Student: The target is a glycosyltransferase family A protein from Microcystis aeruginosa: MLASFNQPILSIVSPTIGNFSGYWLQQLLSVQGNVEFILVYPPGTTAAFIADPRVKILYSLYKGETPQRAFGLMNATGQYILALDDDDFVHPDVVSHIPHPQLSHKLSPSRDLSKNT

The starting nanobody, numbered sequentially, is: QVQLVESGGSLVQPGGSLRLSCAASGRTSSIYQMGWFRQAPGKEREFVAAIKWSDGSTNYADSAKGRFTLSRDNTKNTVYLQMNSLKPDDTAVYYCAALERLPLSGGYRLALYWGQGTQVTVSS

Predicted complex (target, then binder):
């Protein structure tokens, strides 16, 4: 069965209040390939204006990393999901190594990579 | 659909001024923010300035602070970028952008719309 409509290989889900650095965002967007970046903001914050078409900006109904992450996970469409805090980094070539579960050496030490079910 | 039409791009000498405008039409009732990006030849599109529709608060890229002023006309769904003290480095195509707030089950998403762009050239 063909993947429907340009399904991303990887969803990177990041809860945030918008206080991430420009450096963090630059590193995030340096990730190559068919990736979606899901940034989840709580009520009462102003979302960053980001031009990269792989970025999806969501607002959850409830503030907090847990409900914001859960909302992002519910809306993730990638074959695999990576939960990434807005101060952690991921290697630009992470997608090219996804079929090899031992890629943790190329990910930030705080990364979990899981298959989206 | 939200449609965006920019105007005001021109050739100007260094130190000069320009005012860009962007009119939004179509489904405009849930506009969250409007703003400007620019793209110089061979470079990525970069943020310039944005204005939040609900309260008029503005945010500027460092390169724009002190020289550019973003304002809006609430009655016409139009934003204006007043650009002063222009430098050759400001040469770019300037794109209007809008964020529309769209509901999701359990929250919202933001949808991004682009104008066609207007050329600004700063040269002696």
């Amino acid at each position: 069965m063909l993947a429907s409509f340009n399904q991303p290989i990887l969803s990177i889900v990041s809860p945030t209040i918008g206080n991430f650095s420009g450096y963090w965002l630059q590193q995030l967007l340096s990730v190559q390939g068919n990736v979606e970046f899901i940034l989840v903001y709580p009520p009462g914050t102003t979302a960053a204006f980001i031009a990269d078409p792989r970025v999806k900006i969501l607002y959850s109904l409830y503030k907090g990393e847990t409900p914001q992450r859960a909302f992002g996970l519910m809306n993730a469409t990638g074959q695999y999901i990576l939960a990434l805090d807005d101060d952690d980094f991921v290697h630009p070539d992470v997608v090219s190594h996804i079929p090899h579960p031992q890629l943790s050496h190329k990910l930030s030490p705080s990364r979990d990579l899981s298959k989206n079910t | 659909q939200v449609q965006l039409v920019e105007s005001g791009g021109s050739l100007v000498q260094p130190g000069g001024s320009l005012r860009l405008s962007c009119a939004a039409s179509g489904r405009t009732s849930s506009i969250y923010q409007m703003g400007w990006f620019r793209q110089a030849p061979g470079k990525e599109r970069e943020f310039v300035a944005a204005i939040k529709w609900s309260d008029g608060s503005t945010n500027y890229a460092d390169s724009a602070k002190g020289r550019f002023t973003l304002s809006r006309d609430n009655t016409k769904n139009t934003v204006y970028l007043q650009m002063n003290s222009l430098k050759p480095d400001d040469t770019a195509v300037y794109y209007c952008a809008a964020l529309e707030r769209l509901p999701l089950s359990g929250g919202y998403r933001l949808a991004l719309y682009w104008g066609q762009g207007t050329q600004v050239t700063v040269s002696s």

Tutor: Every structure and ranking here comes from prediction, with no measured affinities behind it.

Student: What does G107Y do? The binder's Gly107, in CDR3, only grazes the target's Tyr59, Leu61 and Phe71.

Tutor: It is expected to hurt badly, and no reliable pose emerges. The loop may have no room for a ring here, or may need a backbone shape that glycine adopts easily.

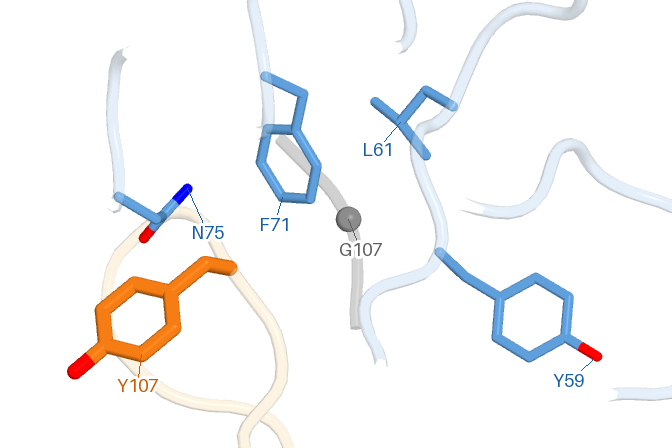
G107Y is overlaid on the parent pose near target Tyr59, Leu61 and Phe71, with the old residue gray, the new one orange and the target blue. Here and below, any dashes link polar atoms that lie close in one sampled model; the description keeps to bonds found in a majority of the models.

Student: And L110K? Leu110, also in CDR3, rests against target Ile57 and Tyr59 and forms a backbone hydrogen bond with Ile57.

Tutor: This variant ranks far worse, with no dependable placement. A charged lysine probably suits that hydrophobic strand surface poorly.

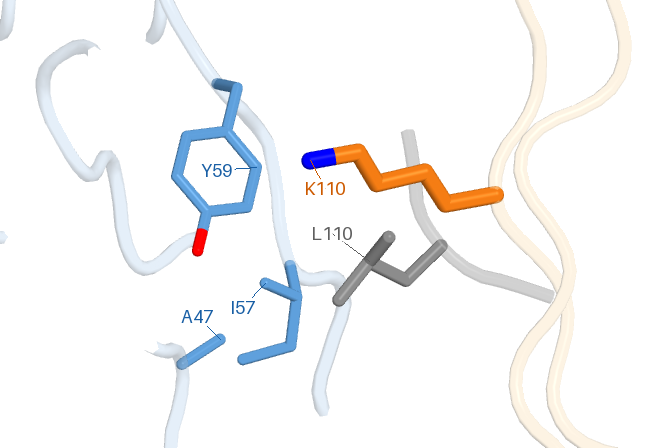
L110K is overlaid on the parent pose beside target Ile57 and Tyr59.

Student: CDR3's Leu112 lies against target Phe49. What about L112W?

Tutor: It is predicted to impair binding severely, leaving the pose uncertain. Several binder side chains surround that phenylalanine, so tryptophan may crowd them.

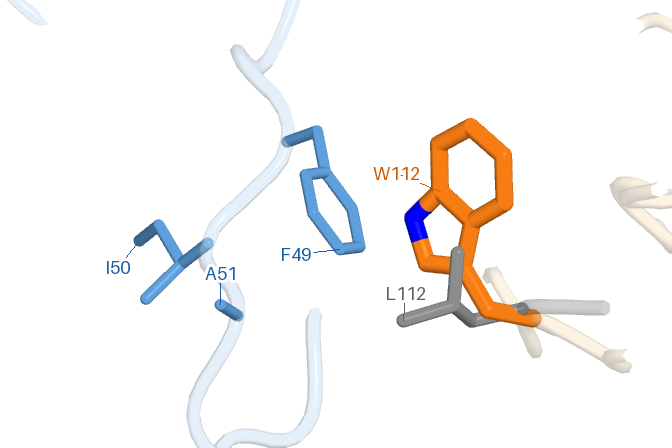
L112W is shown with target Phe49, Ile50 and Ala51.

Student: Tyr32 in CDR1 hydrogen-bonds to target Tyr59 and the backbone of Thr45 and Ala47. How does Y32D fare?

Tutor: It is expected to help, and becomes the parent sequence. Asp32 keeps no consistent target contact, and the binder's Lys52 loses its hydrogen bond to target Thr46. The contacts don't explain the gain, though those bonds appear dispensable.

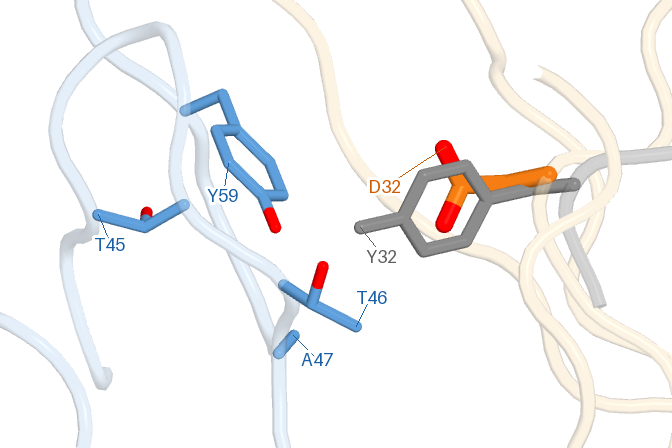
Y32D is shown with target Thr45, Thr46, Ala47 and Tyr59.

Student: What happens with L99A? Leu99 in CDR3 also touches target Phe49.

Tutor: The variant is expected to be a much weaker binder, and has no trustworthy pose. Alanine's methyl group probably leaves a gap beside the ring.

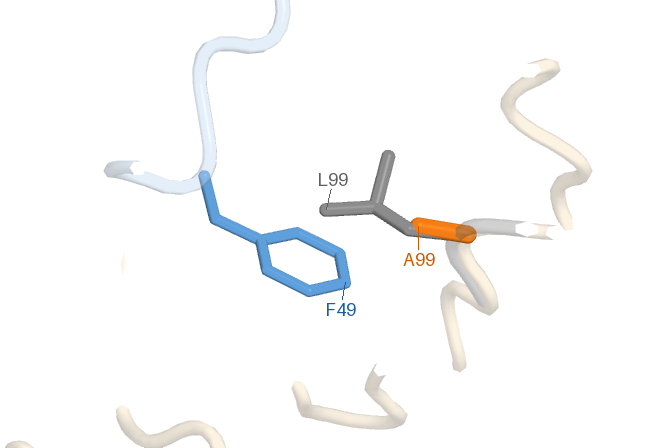
L99A is overlaid on the parent pose next to target Phe49.

Student: Tyr108 in CDR3 lies against target Tyr59, and their backbones are hydrogen-bonded. What does Y108N do?

Tutor: It ranks far worse and cannot be placed with confidence. Asparagine could make the same backbone bond, so the loss of the broad ring is the likelier cause.

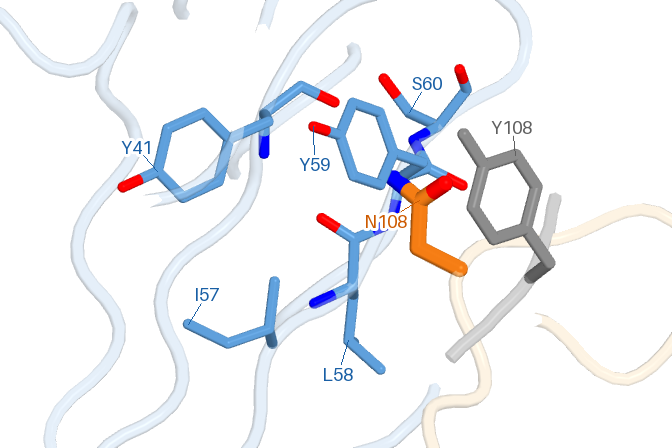
Y108N is overlaid on the parent pose along target Ile57 through Ser60.

Student: How about L110M, replacing the leucine against target Ile57 and Tyr59?

Tutor: This is predicted to impair binding greatly, again without a reliable pose. Methionine is hydrophobic and similar in size, which suggests that leucine's branched shape matters too.

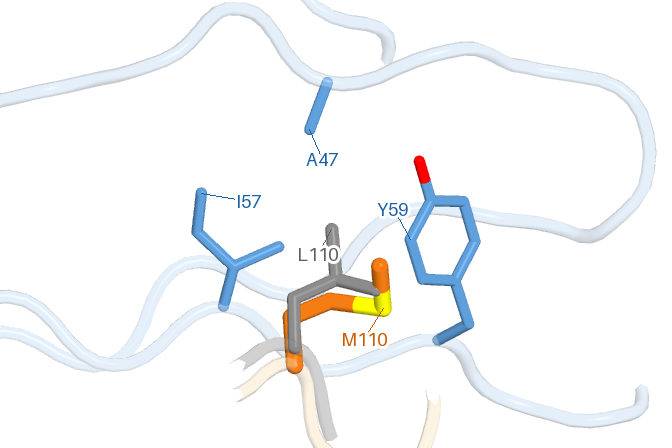
L110M is shown with target Ala47, Ile57 and Tyr59.

Student: And L99F, in place of the leucine touching target Phe49?

Tutor: It is expected to hurt a great deal, and no convincing complex forms. Hydrophobic bulk alone seems insufficient here, though the contacts cannot tell us why.

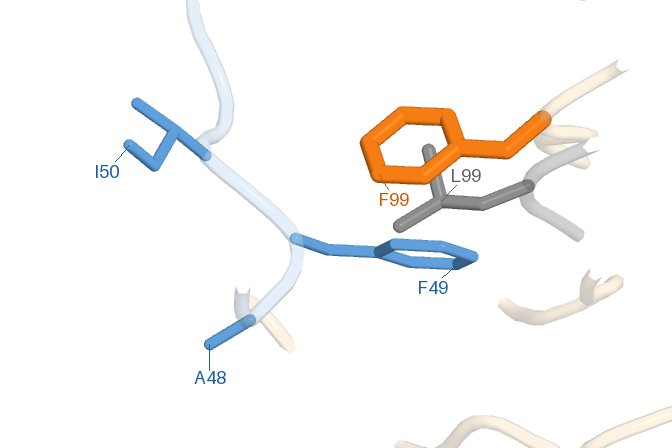
L99F is shown with target Ala48, Phe49 and Ile50.

Student: In the parent sequence, Lys52 in CDR2 leans on target Thr46. What does K52Y change?

Tutor: The ranking is essentially unchanged, so lysine stays. Tyr52 touches the same threonine, suggesting that this contact needs no positive charge and gains little from a ring.

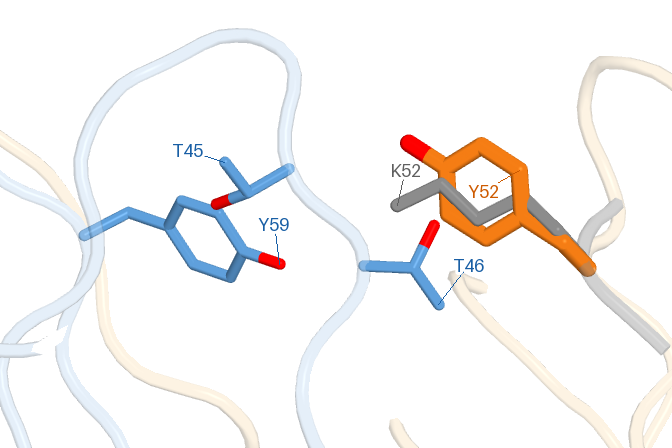
K52Y is shown with target Thr45, Thr46 and Tyr59.

Student: What about G107K, at the glycine that brushes target Tyr59, Leu61 and Phe71?

Tutor: It ranks far worse, with the pose unresolved. A flexible side chain fares like the rigid ring, pointing to a need for glycine's small size or backbone freedom.

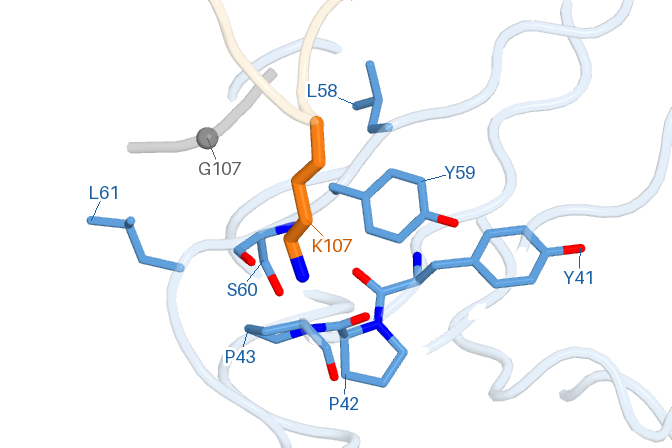
G107K is overlaid on the parent pose near target Tyr41 and Leu58 through Leu61.

Student: Arg109 in CDR3 sits against target Leu58. How does R109W do?

Tutor: A much weaker binder is expected. The nanobody adopts a different pose, with Trp109 against target Leu10, Leu82, Val94 and Ile98. Tryptophan may favor that other hydrophobic patch, but these contacts say little about its fit at the original site.

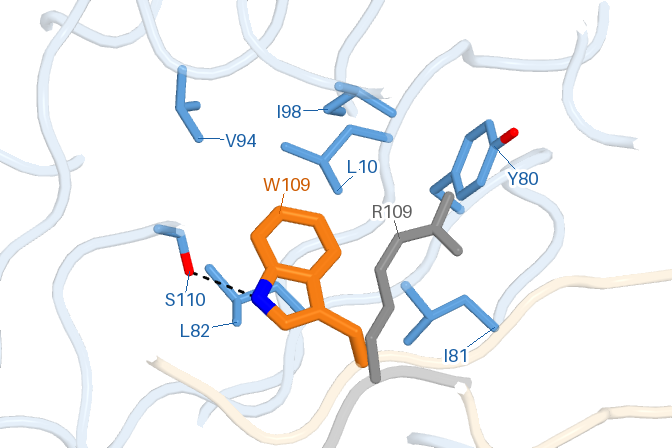
R109W is shown near target Leu10, Leu82, Val94 and Ile98, with the parent overlaid on the variant's pose.

Student: Leu104 in CDR3 meets Phe71 on a target helix. What does L104V do?

Tutor: It ranks worse, though less drastically. Val104 still touches target Phe71, but its shorter side chain probably covers the ring less well.

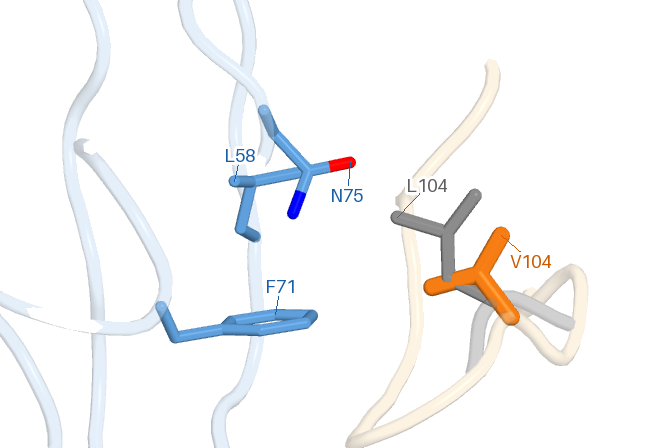
L104V is shown with target Leu58, Phe71 and Asn75.

Student: And Y108L, replacing the tyrosine paired with target Tyr59?

Tutor: Binding is predicted to be badly impaired, and the placement is unreliable. Leucine supplies hydrophobic surface, but apparently cannot substitute for tyrosine's flat ring or hydroxyl.

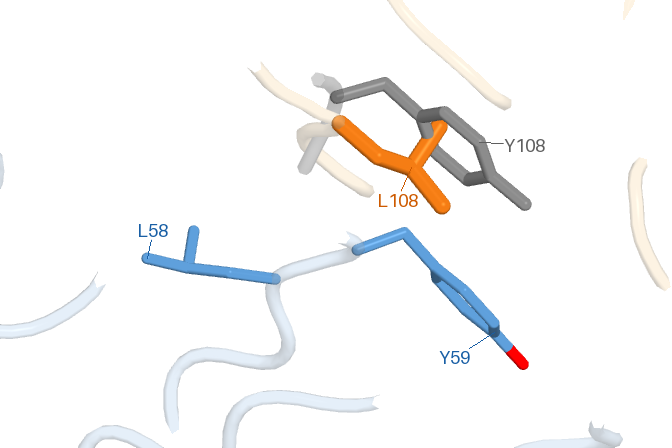
Y108L is overlaid on the parent pose beside target Leu58 and Tyr59.

Student: What about Y108S at that same contact with target Tyr59?

Tutor: It is expected to hurt heavily and yields no credible pose. Serine offers a hydroxyl without the reach or the ring. All three replacements are consistent with a need for aromatic packing.

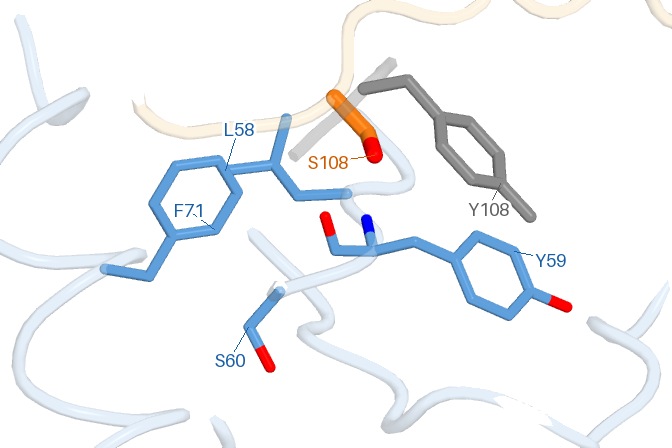
Y108S is overlaid on the parent pose near target Leu58, Tyr59 and Ser60.

Student: How does G107V fare, where glycine lightly touches target Tyr59, Leu61 and Phe71?

Tutor: It ranks far worse, with no settled pose. Valine is smaller than tyrosine or lysine, but restricts the backbone. Glycine may let its binder neighbors Gly106 and Tyr108 line up their backbone bonds with target Leu61 and Tyr59.

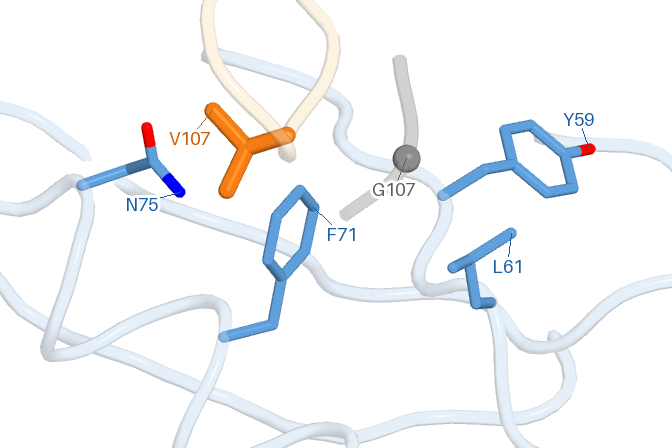
G107V is overlaid on the parent pose near target Tyr59, Leu61 and Phe71.

Student: And L110V, shortening the leucine on target Ile57 and Tyr59?

Tutor: This variant is expected to be a far weaker binder, and its pose is doubtful. Valine branches closer to the backbone and reaches less far. Taken with lysine and methionine, it suggests that both leucine's length and its shape count.

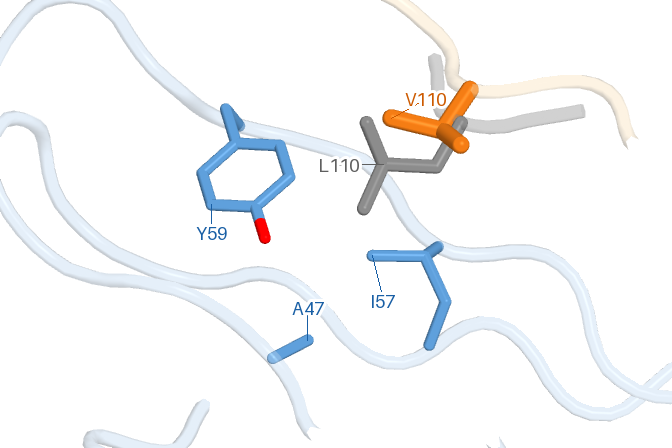
L110V is shown with target Ala47, Ile57 and Tyr59.

Student: What does L99Y do, replacing the leucine against target Phe49?

Tutor: It is predicted to improve binding greatly, and becomes the parent sequence. Tyr99 keeps the Phe49 contact and adds a hydrogen bond to the backbone of target Ile50, while the binder's Phe37 loses contact with target Ala51. The poorly ranked phenylalanine lacks only the hydroxyl, so that bond probably anchors the ring in a useful orientation.

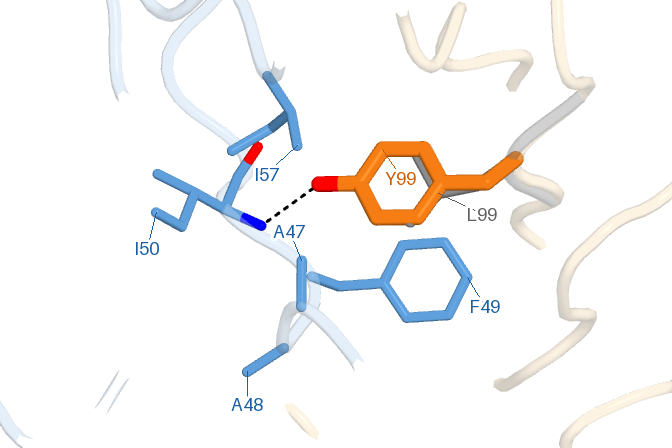
L99Y is shown with target Ala48, Phe49 and Ile50.

Student: Which design is best overall?

Tutor: The one carrying Y32D and L99Y, which ranks far better than the start and has a confidently predicted interface: QVQLVESGGSLVQPGGSLRLSCAASGRTSSIDQMGWFRQAPGKEREFVAAIKWSDGSTNYADSAKGRFTLSRDNTKNTVYLQMNSLKPDDTAVYYCAAYERLPLSGGYRLALYWGQGTQVTVSS

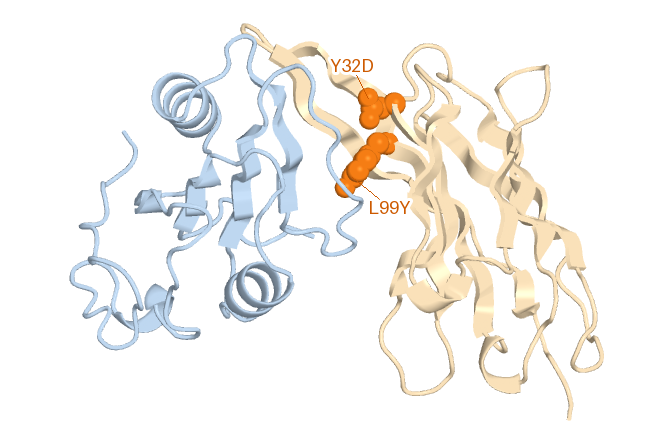
The final complex shows the target in pale blue, the binder in pale orange and the replaced side chains as orange spheres.

Student: What does this target want from a binder?

Tutor: The predictions favor enclosing target Phe49, here with the binder's Gln33, Phe37, Ala50, Ala97, Tyr99 and Leu112. Position 99 does best with tyrosine, which both packs and reaches the target backbone, and position 112 prefers leucine to tryptophan.

They also favor backbone pairing of the binder's Gly106, Tyr108 and Leu110 with target Leu61, Tyr59 and Ile57. That stretch appears to need glycine at 107, tyrosine's ring at 108 and leucine's shape at 110, with Leu104 reaching target Phe71. Binder position 52 accepts lysine or tyrosine, and position 32 does better with aspartate despite losing hydrogen bonds.

The predictions argue against adding a side chain at 107, shortening 99, 104 or 108, putting tryptophan at 109, or assuming that one hydrophobic residue can stand in for another.